# Fitting an antibody to a P-II family nitrogen regulator

How does an antibody hold a surface where acidic and basic side chains lie close together, among small residues and exposed backbone? A charge that complements one neighbor may repel the next, and polar groups that lose their water need new partners. This is the problem posed by a largely helical site on a P-II family nitrogen regulator from Eubacteriales.

Target sequence: MKDTKYELLIVIANQGYSGLIMDAARSENAGGGTVIHAKGTGMERAEQFLGVSLAAEKEMVLIVIKREDKNRIMRAIMDQAGTASKARSVILSLPVTSTAGLRLLEDEEPEAGIEE

Starting antibody Fv: VH: EVQLQESGPSLVKPSQTLSLTCSVTGDVRKAKALSWIRKFPGNKLEYMGYIASRGSTFYHPSLKSRISITRDTSKNQHYLQLSSVTTEDTATYYCANHPLAYWGEGTLVTVSA VL: DIVLTQSPATLSVTPGDSVSLSCRASQSVGNALHWYQQKSHESPRLLIKYADVRMSGIPSRFSGSGSGTDFTLSINSVETEDFGMYFCQQSQQRLKTFGGGTKLEIK

Here is the predicted structure of the unmutated complex.
Amino acid sequence: MKDTKYELLIVIANQGYSGLIMDAARSENAGGGTVIHAKGTGMERAEQFLGVSLAAEKEMVLIVIKREDKNRIMRAIMDQAGTASKARSVILSLPVTSTAGLRLLEDEEPEAGIEE
Amino acid sequence: EVQLQESGPSLVKPSQTLSLTCSVTGDVRKAKALSWIRKFPGNKLEYMGYIASRGSTFYHPSLKSRISITRDTSKNQHYLQLSSVTTEDTATYYCANHPLAYWGEGTLVTVSA
Amino acid sequence: DIVLTQSPATLSVTPGDSVSLSCRASQSVGNALHWYQQKSHESPRLLIKYADVRMSGIPSRFSGSGSGTDFTLSINSVETEDFGMYFCQQSQQRLKTFGGGTKLEIK
Repeated sequence: MKDTKYELLIVIANQGYSGLIMDAARSENAGGGTVIHAKGTGMERAEQFLGVSLAAEKEMVLIVIKREDKNRIMRAIMDQAGTASKARSVILSLPVTSTAGLRLLEDEEPEAGIEE
Repeated sequence: EVQLQESGPSLVKPSQTLSLTCSVTGDVRKAKALSWIRKFPGNKLEYMGYIASRGSTFYHPSLKSRISITRDTSKNQHYLQLSSVTTEDTATYYCANHPLAYWGEGTLVTVSA
Repeated sequence: DIVLTQSPATLSVTPGDSVSLSCRASQSVGNALHWYQQKSHESPRLLIKYADVRMSGIPSRFSGSGSGTDFTLSINSVETEDFGMYFCQQSQQRLKTFGGGTKLEIK
């Protein structure tokens, strides 16, 4: 599988902190992100109170980044919005194997091509 | 502790380019990403834009055609250029780190014929 | 653009009074609302970040509350060094914006 120069960060945090996450990421050259409203599961104590599943209100922030920036961006997010903060962010990174239609706002590069 | 200091001319004529320098001393790691903000007469603050730690920029849409934020990392200096100024650009100009926790002293720039 | 509306524009008080300053956003900013103090001939000083987190070195008489669109800065027992301008600022969007300010002055 051919590896691109991009990574996808998936940041899952308490609702209301997507601004903090994106602000931290932008300080380390991230472009933009997409915010998805989400519910967390596994709230055992609250679920027992009602006899049904209750979800914690979360936001999932999807950020496509250059791989060379990954460690700086992840560090910036965790420093400002990590597990000890009220945002309680968790970050996963995935390699981006192919792109189509991708443009980063700060920089307009020709794509290297889509590989199969 | 990081310190920020603006410098540049205090008087600029209309249609010229306003050029300011922000010098960063002390713990420079706390100001790798840097913003410019201005305060108009009447206490109105306007965020002008930023330069991120590796050089990407964002500019206020109303200034985008006239503004340039750059830096020289070897000198720990950041620069603001604002072209084609008018008297409406008269303001006190500040540099500040991201996330706007440490601010410079500010420098008043008057645009007058 | 997210417009922040601060009220009142001016607040005249006697030292020892307790006061509340309001900041209202034109759309939700989550918790990304910050409070600054600016005294004459000084730079803005960050007091409260993210609605309710007091910065190190800021006296405990300052506190923040609110989320979404309505935010309050409270000063319990105003001291003479507290007089000056107070601004709110949002960082929910990349284009940061500031409120018009509240002047806290001696009655």

Binder residues are marked HC (heavy chain) or LC (light chain), and unmarked residues belong to the target. Numbering is sequential along each chain. All structures and binding effects here are inferred by computation, not observed. Each step tests a replacement against the working design, the best one so far.

## 1. What does HC Ala52 to Val do?

Prediction: Binding weakens sharply. The alanine, in CDR-H2, rests against the target's Ser27 and Asn29, while the valine variant cannot be placed reliably. A branched side chain probably needs more room than this close fit allows.

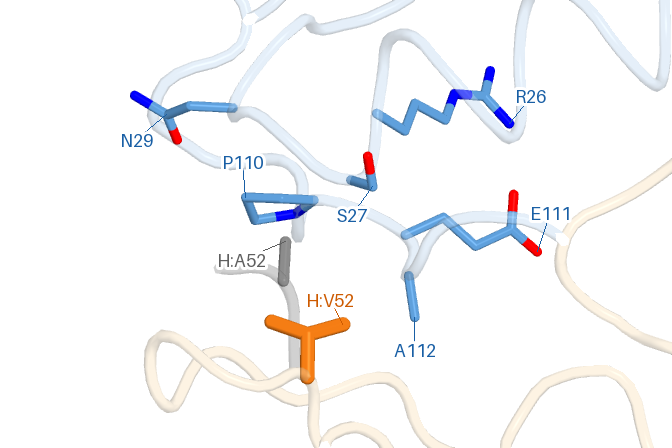
HC Ala52 to Val near Arg26, Ser27 and Asn29, with the old side chain gray, the new one orange and target residues blue. Dashes in these pictures mark polar contacts in a single prediction; the description keeps to bonds found in a majority of the models.

## 2. How does LC Asn31 to Asp fare?

Prediction: It greatly weakens binding. This CDR-L1 asparagine makes a backbone-to-backbone hydrogen bond with Gly16, and both hydrogen-bonds to and lies against Tyr17. Aspartate leaves the binding position uncertain. Since the shapes are so similar, the added negative charge is the likely problem.

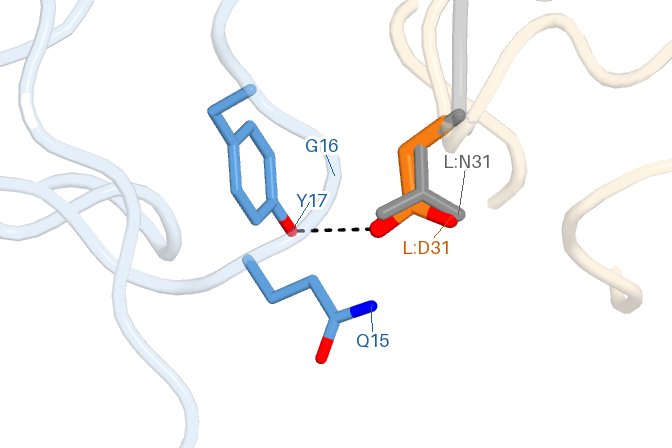
LC Asn31 to Asp beside Gln15, Gly16 and Tyr17.

## 3. What follows from HC His98 to Ser?

Prediction: Binding becomes much weaker. From CDR-H3, the histidine hydrogen-bonds to the side chain and backbone of Asp23 and presses against Asp23 and Ser27. No dependable complex emerges with serine, which is probably too short to cover this stretch of helix.

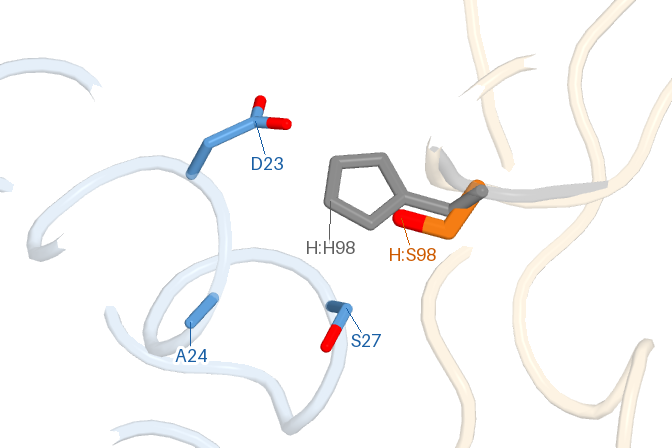
HC His98 to Ser, laid onto the earlier pose, with Asp23, Ala24 and Ser27.

## 4. What is the effect of LC Gln92 to Leu?

Prediction: The replacement weakens binding severely. The CDR-L3 glutamine hydrogen-bonds to Ser18, and with leucine the model finds no convincing arrangement. Leucine's side chain cannot make that bond, suggesting that Ser18 needs a polar partner.

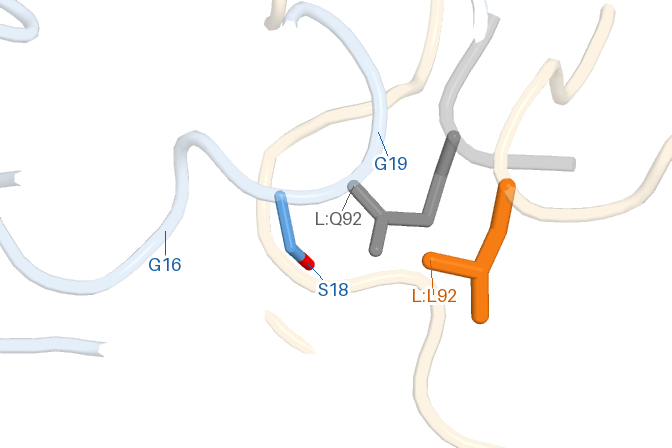
LC Gln92 to Leu near Gly16, Ser18 and Gly19.

## 5. What happens with LC Arg94 to Gln?

Prediction: Binding strengthens. The CDR-L3 arginine lies against the target's Arg26, bringing positive charges together. Glutamine keeps the contact and is neutral, so relief of repulsion is the likely benefit. LC Gln94 enters the working design.

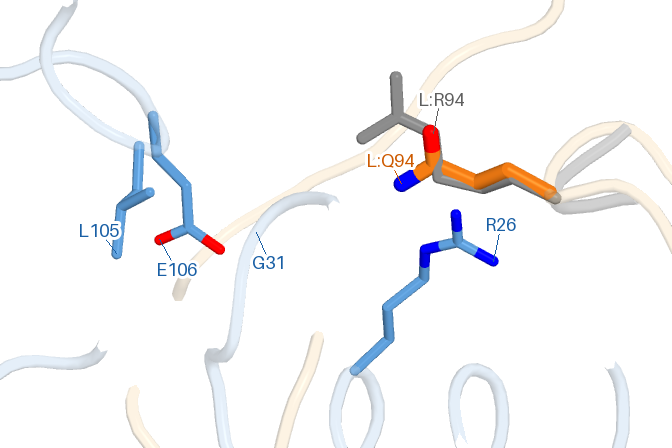
LC Arg94 to Gln with Arg26, Gly31, Leu105 and Glu106.

## 6. What does LC Ala32 to Ile bring?

Prediction: A large weakening of binding. The CDR-L1 alanine only grazes Gly16, and the isoleucine variant has no trustworthy placement. So light a contact need not mean spare room: isoleucine may crowd the target or distort its own loop.

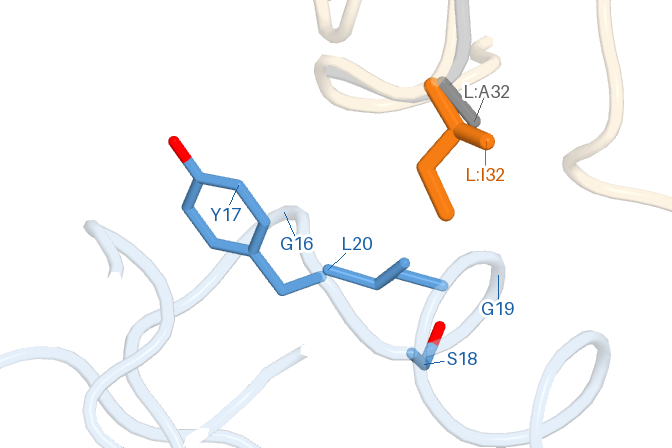
LC Ala32 to Ile, laid onto the earlier pose, beside target residues Gly16 through Leu20.

## 7. How does binding respond to HC Arg54 to Glu?

Prediction: It weakens drastically. This CDR-H2 arginine forms a salt bridge with Asp69, hydrogen-bonds through its backbone to Asn29, and leans on Asn29 and Arg72. Glutamate could in principle relieve the repulsion with Arg72, yet it yields no settled complex. Losing the salt bridge and facing Asp69 with another acid probably outweighs any relief.

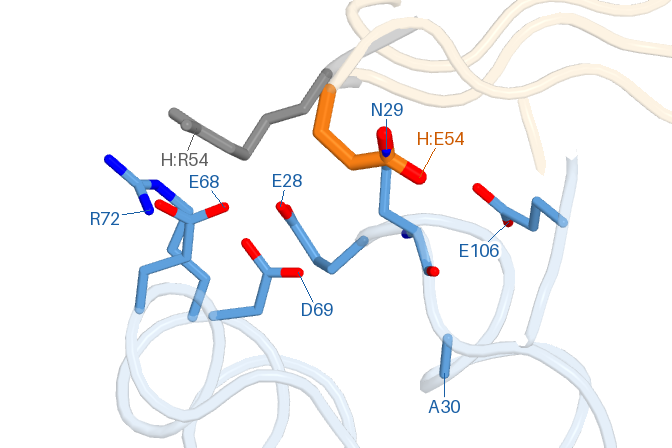
HC Arg54 to Glu, laid onto the earlier pose, near Asn29, Glu68, Asp69 and Arg72.

## 8. What comes of HC Pro99 to Gly?

Prediction: This replacement strengthens binding. The CDR-H3 proline just brushes Asp23 and Gln80, and glycine makes no lasting contact with the target, so contacts do not explain the gain. Removing proline's backbone restriction may let the loop sit more comfortably. HC Gly99 is carried forward.

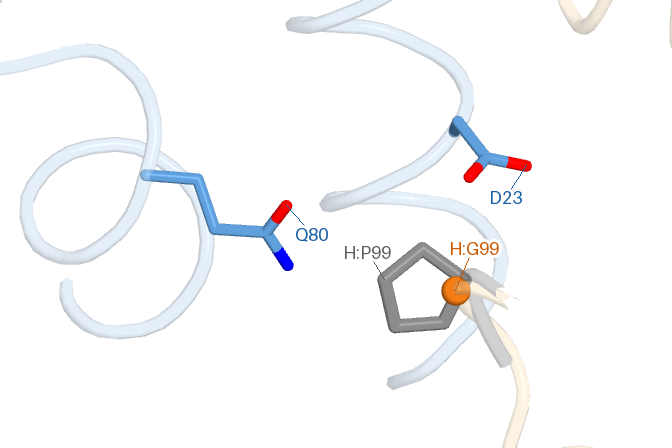
HC Pro99 to Gly near Asp23 and Gln80.

## 9. What does LC Gly30 to Glu do?

Prediction: Binding stays about the same. Glycine in CDR-L1 scarcely meets Gly16, whereas glutamate rests on it and hydrogen-bonds to the side chain and backbone of Ser18. It also approaches the like-charged Glu59. Next door, LC Asn31 gains a hydrogen bond to the Gly16 backbone but loses its bond to Tyr17. Gains and costs seem to cancel, and glycine stays.

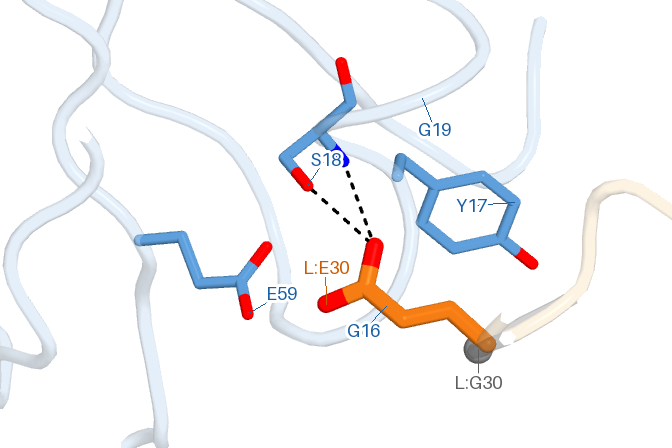
LC Gly30 to Glu with Gly16, Tyr17, Ser18 and Glu59.

## 10. How does HC His98 to Tyr fare?

Prediction: It weakens binding. Tyrosine still touches Asp23 and Ser27 and hydrogen-bonds to Asp23, but lacks histidine's bond to that residue's backbone. Elsewhere, LC Ser91 gains a hydrogen bond to Asp23, HC Ser53 loses one to Glu28, and LC Lys96 comes near the like-charged Arg26. The longer, hydroxyl-tipped ring may unsettle the surrounding fit.

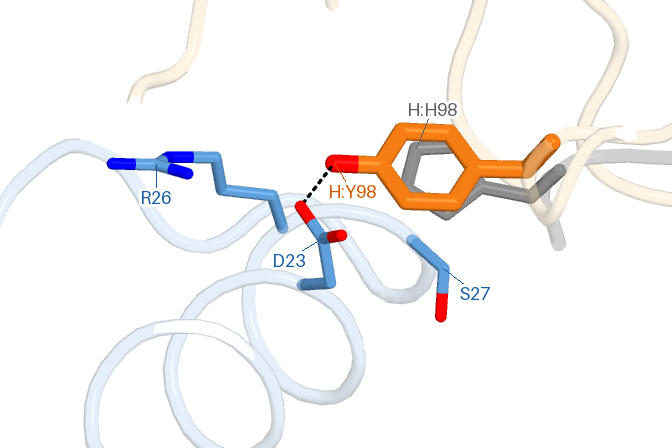
HC His98 to Tyr with Asp23, Arg26 and Ser27.

## 11. What follows from HC Ala52 to Ser?

Prediction: Weaker binding. Serine trades alanine's packing against Ser27 and Asn29 for a hydrogen bond to Asn29. HC Ser56 also gains a bond to Asn29, while the backbone of HC Arg54 loses its own. Together with the valine result, this suggests a snug spot best suited to a small nonpolar side chain.

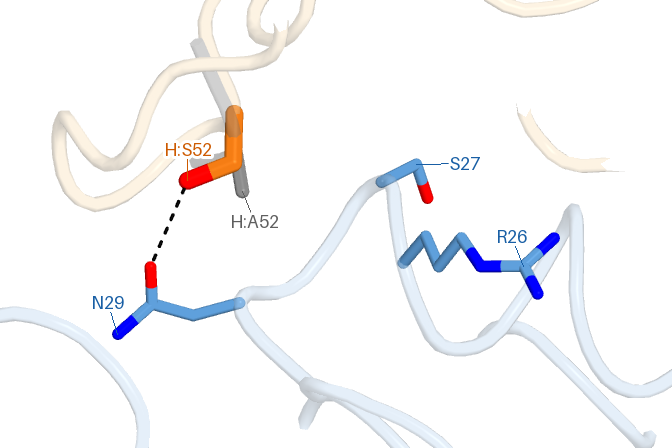
HC Ala52 to Ser near Arg26, Ser27 and Asn29.

## 12. What is the effect of HC Arg54 to Thr?

Prediction: Binding weakens substantially. In the current working design, the arginine forms salt bridges with both Glu68 and Asp69. Threonine retains only the packing against Asn29, giving up the bridges, the backbone hydrogen bond and the contact with Arg72. HC Ala52 also loses its hold on Ser27 and Asn29, though HC Ser56 gains a hydrogen bond to Asn29. With neutral and acidic replacements both faring badly, arginine's reach and positive charge appear to anchor the loop.

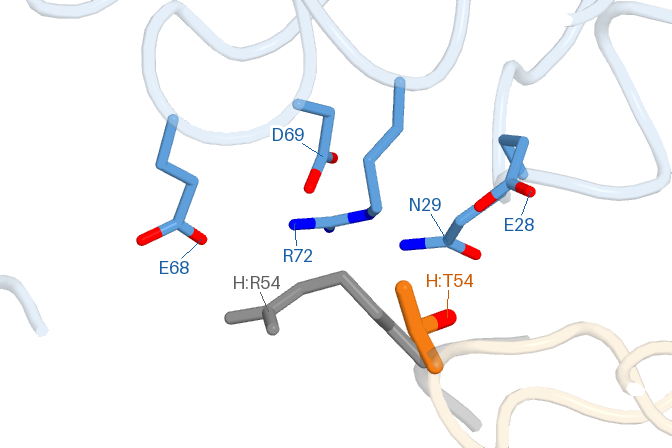
HC Arg54 to Thr with Asn29, Glu68, Asp69 and Arg72.

## 13. What happens with HC Gly99 to Phe?

Prediction: Binding grows stronger. Where glycine offers no persistent contact, phenylalanine lies against Asp23, Ala24 and Gln80, and HC Ser53 now packs against Glu28 as well. The ring probably covers surface that glycine leaves open. Like glycine, it also allows the backbone more freedom than proline does. HC Phe99 joins the working design.

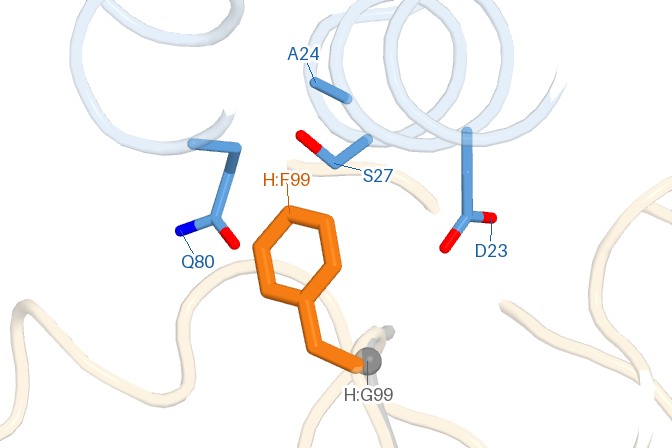
HC Gly99 to Phe with Asp23, Ala24, Ser27 and Gln80.

## 14. What does LC Gly30 to Glu do alongside HC Phe99?

Prediction: Binding is again essentially unchanged. Glutamate turns a faint touch on Gly16 into firm contact and hydrogen-bonds to Ser18 as before, still close to Glu59. LC Asn31 gains a bond to the Gly16 backbone, while HC His98 stops packing against Asp23. Repulsion and the cost of shedding water may offset the new bonds. Glycine is retained.

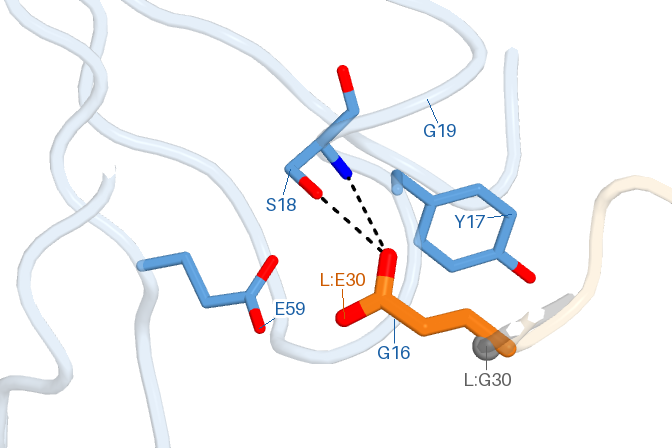
LC Gly30 to Glu near Gly16, Tyr17, Ser18 and Glu59.

## 15. What comes of HC His98 to Phe?

Prediction: There is little change in binding. Phenylalanine gives up histidine's hydrogen bonds to Asp23 but keeps the packing against Asp23 and Ser27 and extends it to Arg26. LC Lys96 again comes near Arg26. Coverage by a ring may therefore matter more than those bonds. Tyrosine's poorer showing could reflect its hydroxyl, although it was tested before HC Phe99 was present. Histidine remains.

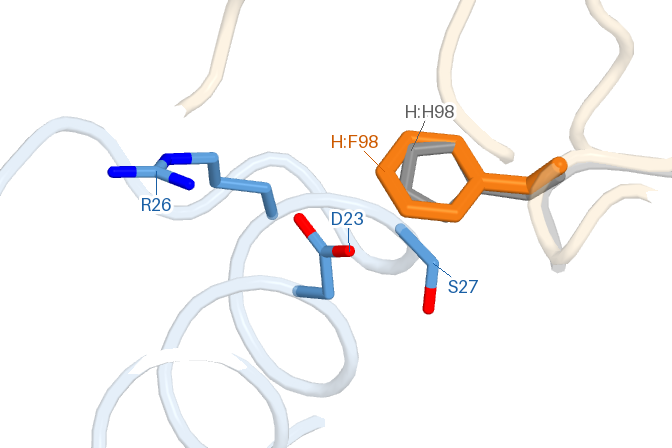
HC His98 to Phe with Asp23, Arg26 and Ser27.

## 16. How does LC Asn31 to Leu fare?

Prediction: It leaves binding roughly level. In this working design, the asparagine has its backbone hydrogen bond to Gly16 and rests on Tyr17, no longer hydrogen-bonding to it. Leucine preserves both interactions and also packs against Gly16. The amide thus seems dispensable, which supports charge as the trouble with aspartate. Asparagine is kept.

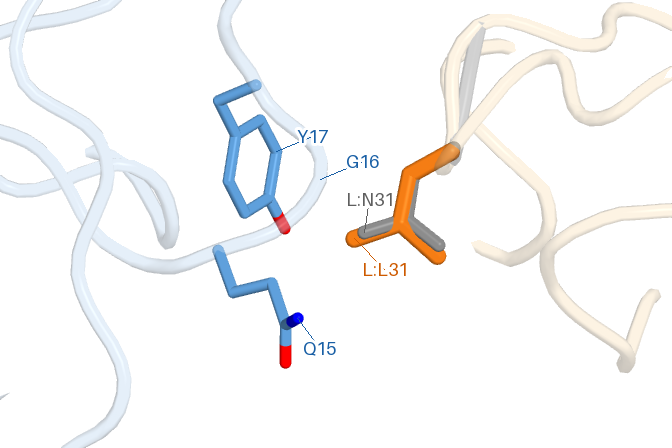
LC Asn31 to Leu beside Gln15, Gly16 and Tyr17.

## Which design comes out best?

The design from step 13 is the best overall. It carries LC Arg94 to Gln and HC Pro99 to Phe, the latter reached by way of glycine. It is predicted to bind far more strongly than the starting antibody, with a confidently modelled interface.

Final antibody Fv: VH: EVQLQESGPSLVKPSQTLSLTCSVTGDVRKAKALSWIRKFPGNKLEYMGYIASRGSTFYHPSLKSRISITRDTSKNQHYLQLSSVTTEDTATYYCANHFLAYWGEGTLVTVSA VL: DIVLTQSPATLSVTPGDSVSLSCRASQSVGNALHWYQQKSHESPRLLIKYADVRMSGIPSRFSGSGSGTDFTLSINSVETEDFGMYFCQQSQQQLKTFGGGTKLEIK

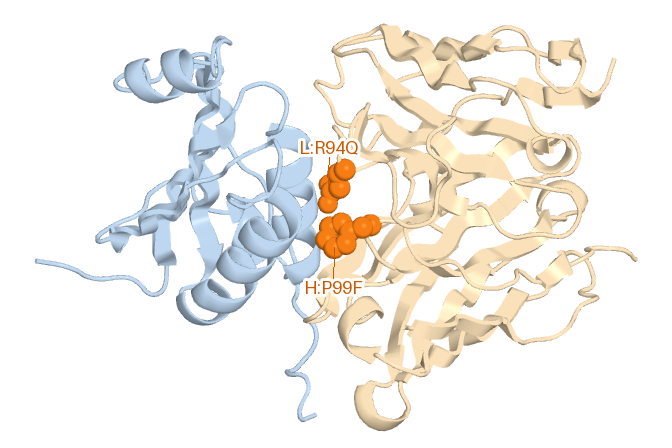
The final complex, with the target pale blue, the binder pale orange and side chains that differ from the start as orange spheres.

## What does this target want from a binder?

Along the helix bearing Asp23 and Ser27, the predictions favor rings: histidine or phenylalanine at HC position 98, and phenylalanine at HC position 99, reaching Ala24 and Gln80. Around Ser27 and Asn29, they favor the small, nonpolar HC Ala52, with the long, positive HC Arg54 extending to Asp69.

On the light chain, they favor polar LC Gln92 for Ser18, neutral LC Gln94 beside Arg26, and small LC Ala32. LC position 31 accepts uncharged asparagine or leucine, both keeping the backbone bond to Gly16.

The modelled interface also includes salt bridges from LC Lys96 to Asp23 and LC Asp52 to Lys86, hydrogen bonds from HC Ser53 to Ser27 and Glu28, and LC Tyr50 against Leu20, though no step varies these positions.

The predictions argue against branched bulk at either of those alanines, serine at HC position 52, serine or tyrosine at HC position 98, an acid at LC position 31, a positive charge at LC position 94, and giving up HC Arg54 or LC Gln92. They favor close fit and compatible charge over simply adding hydrogen bonds.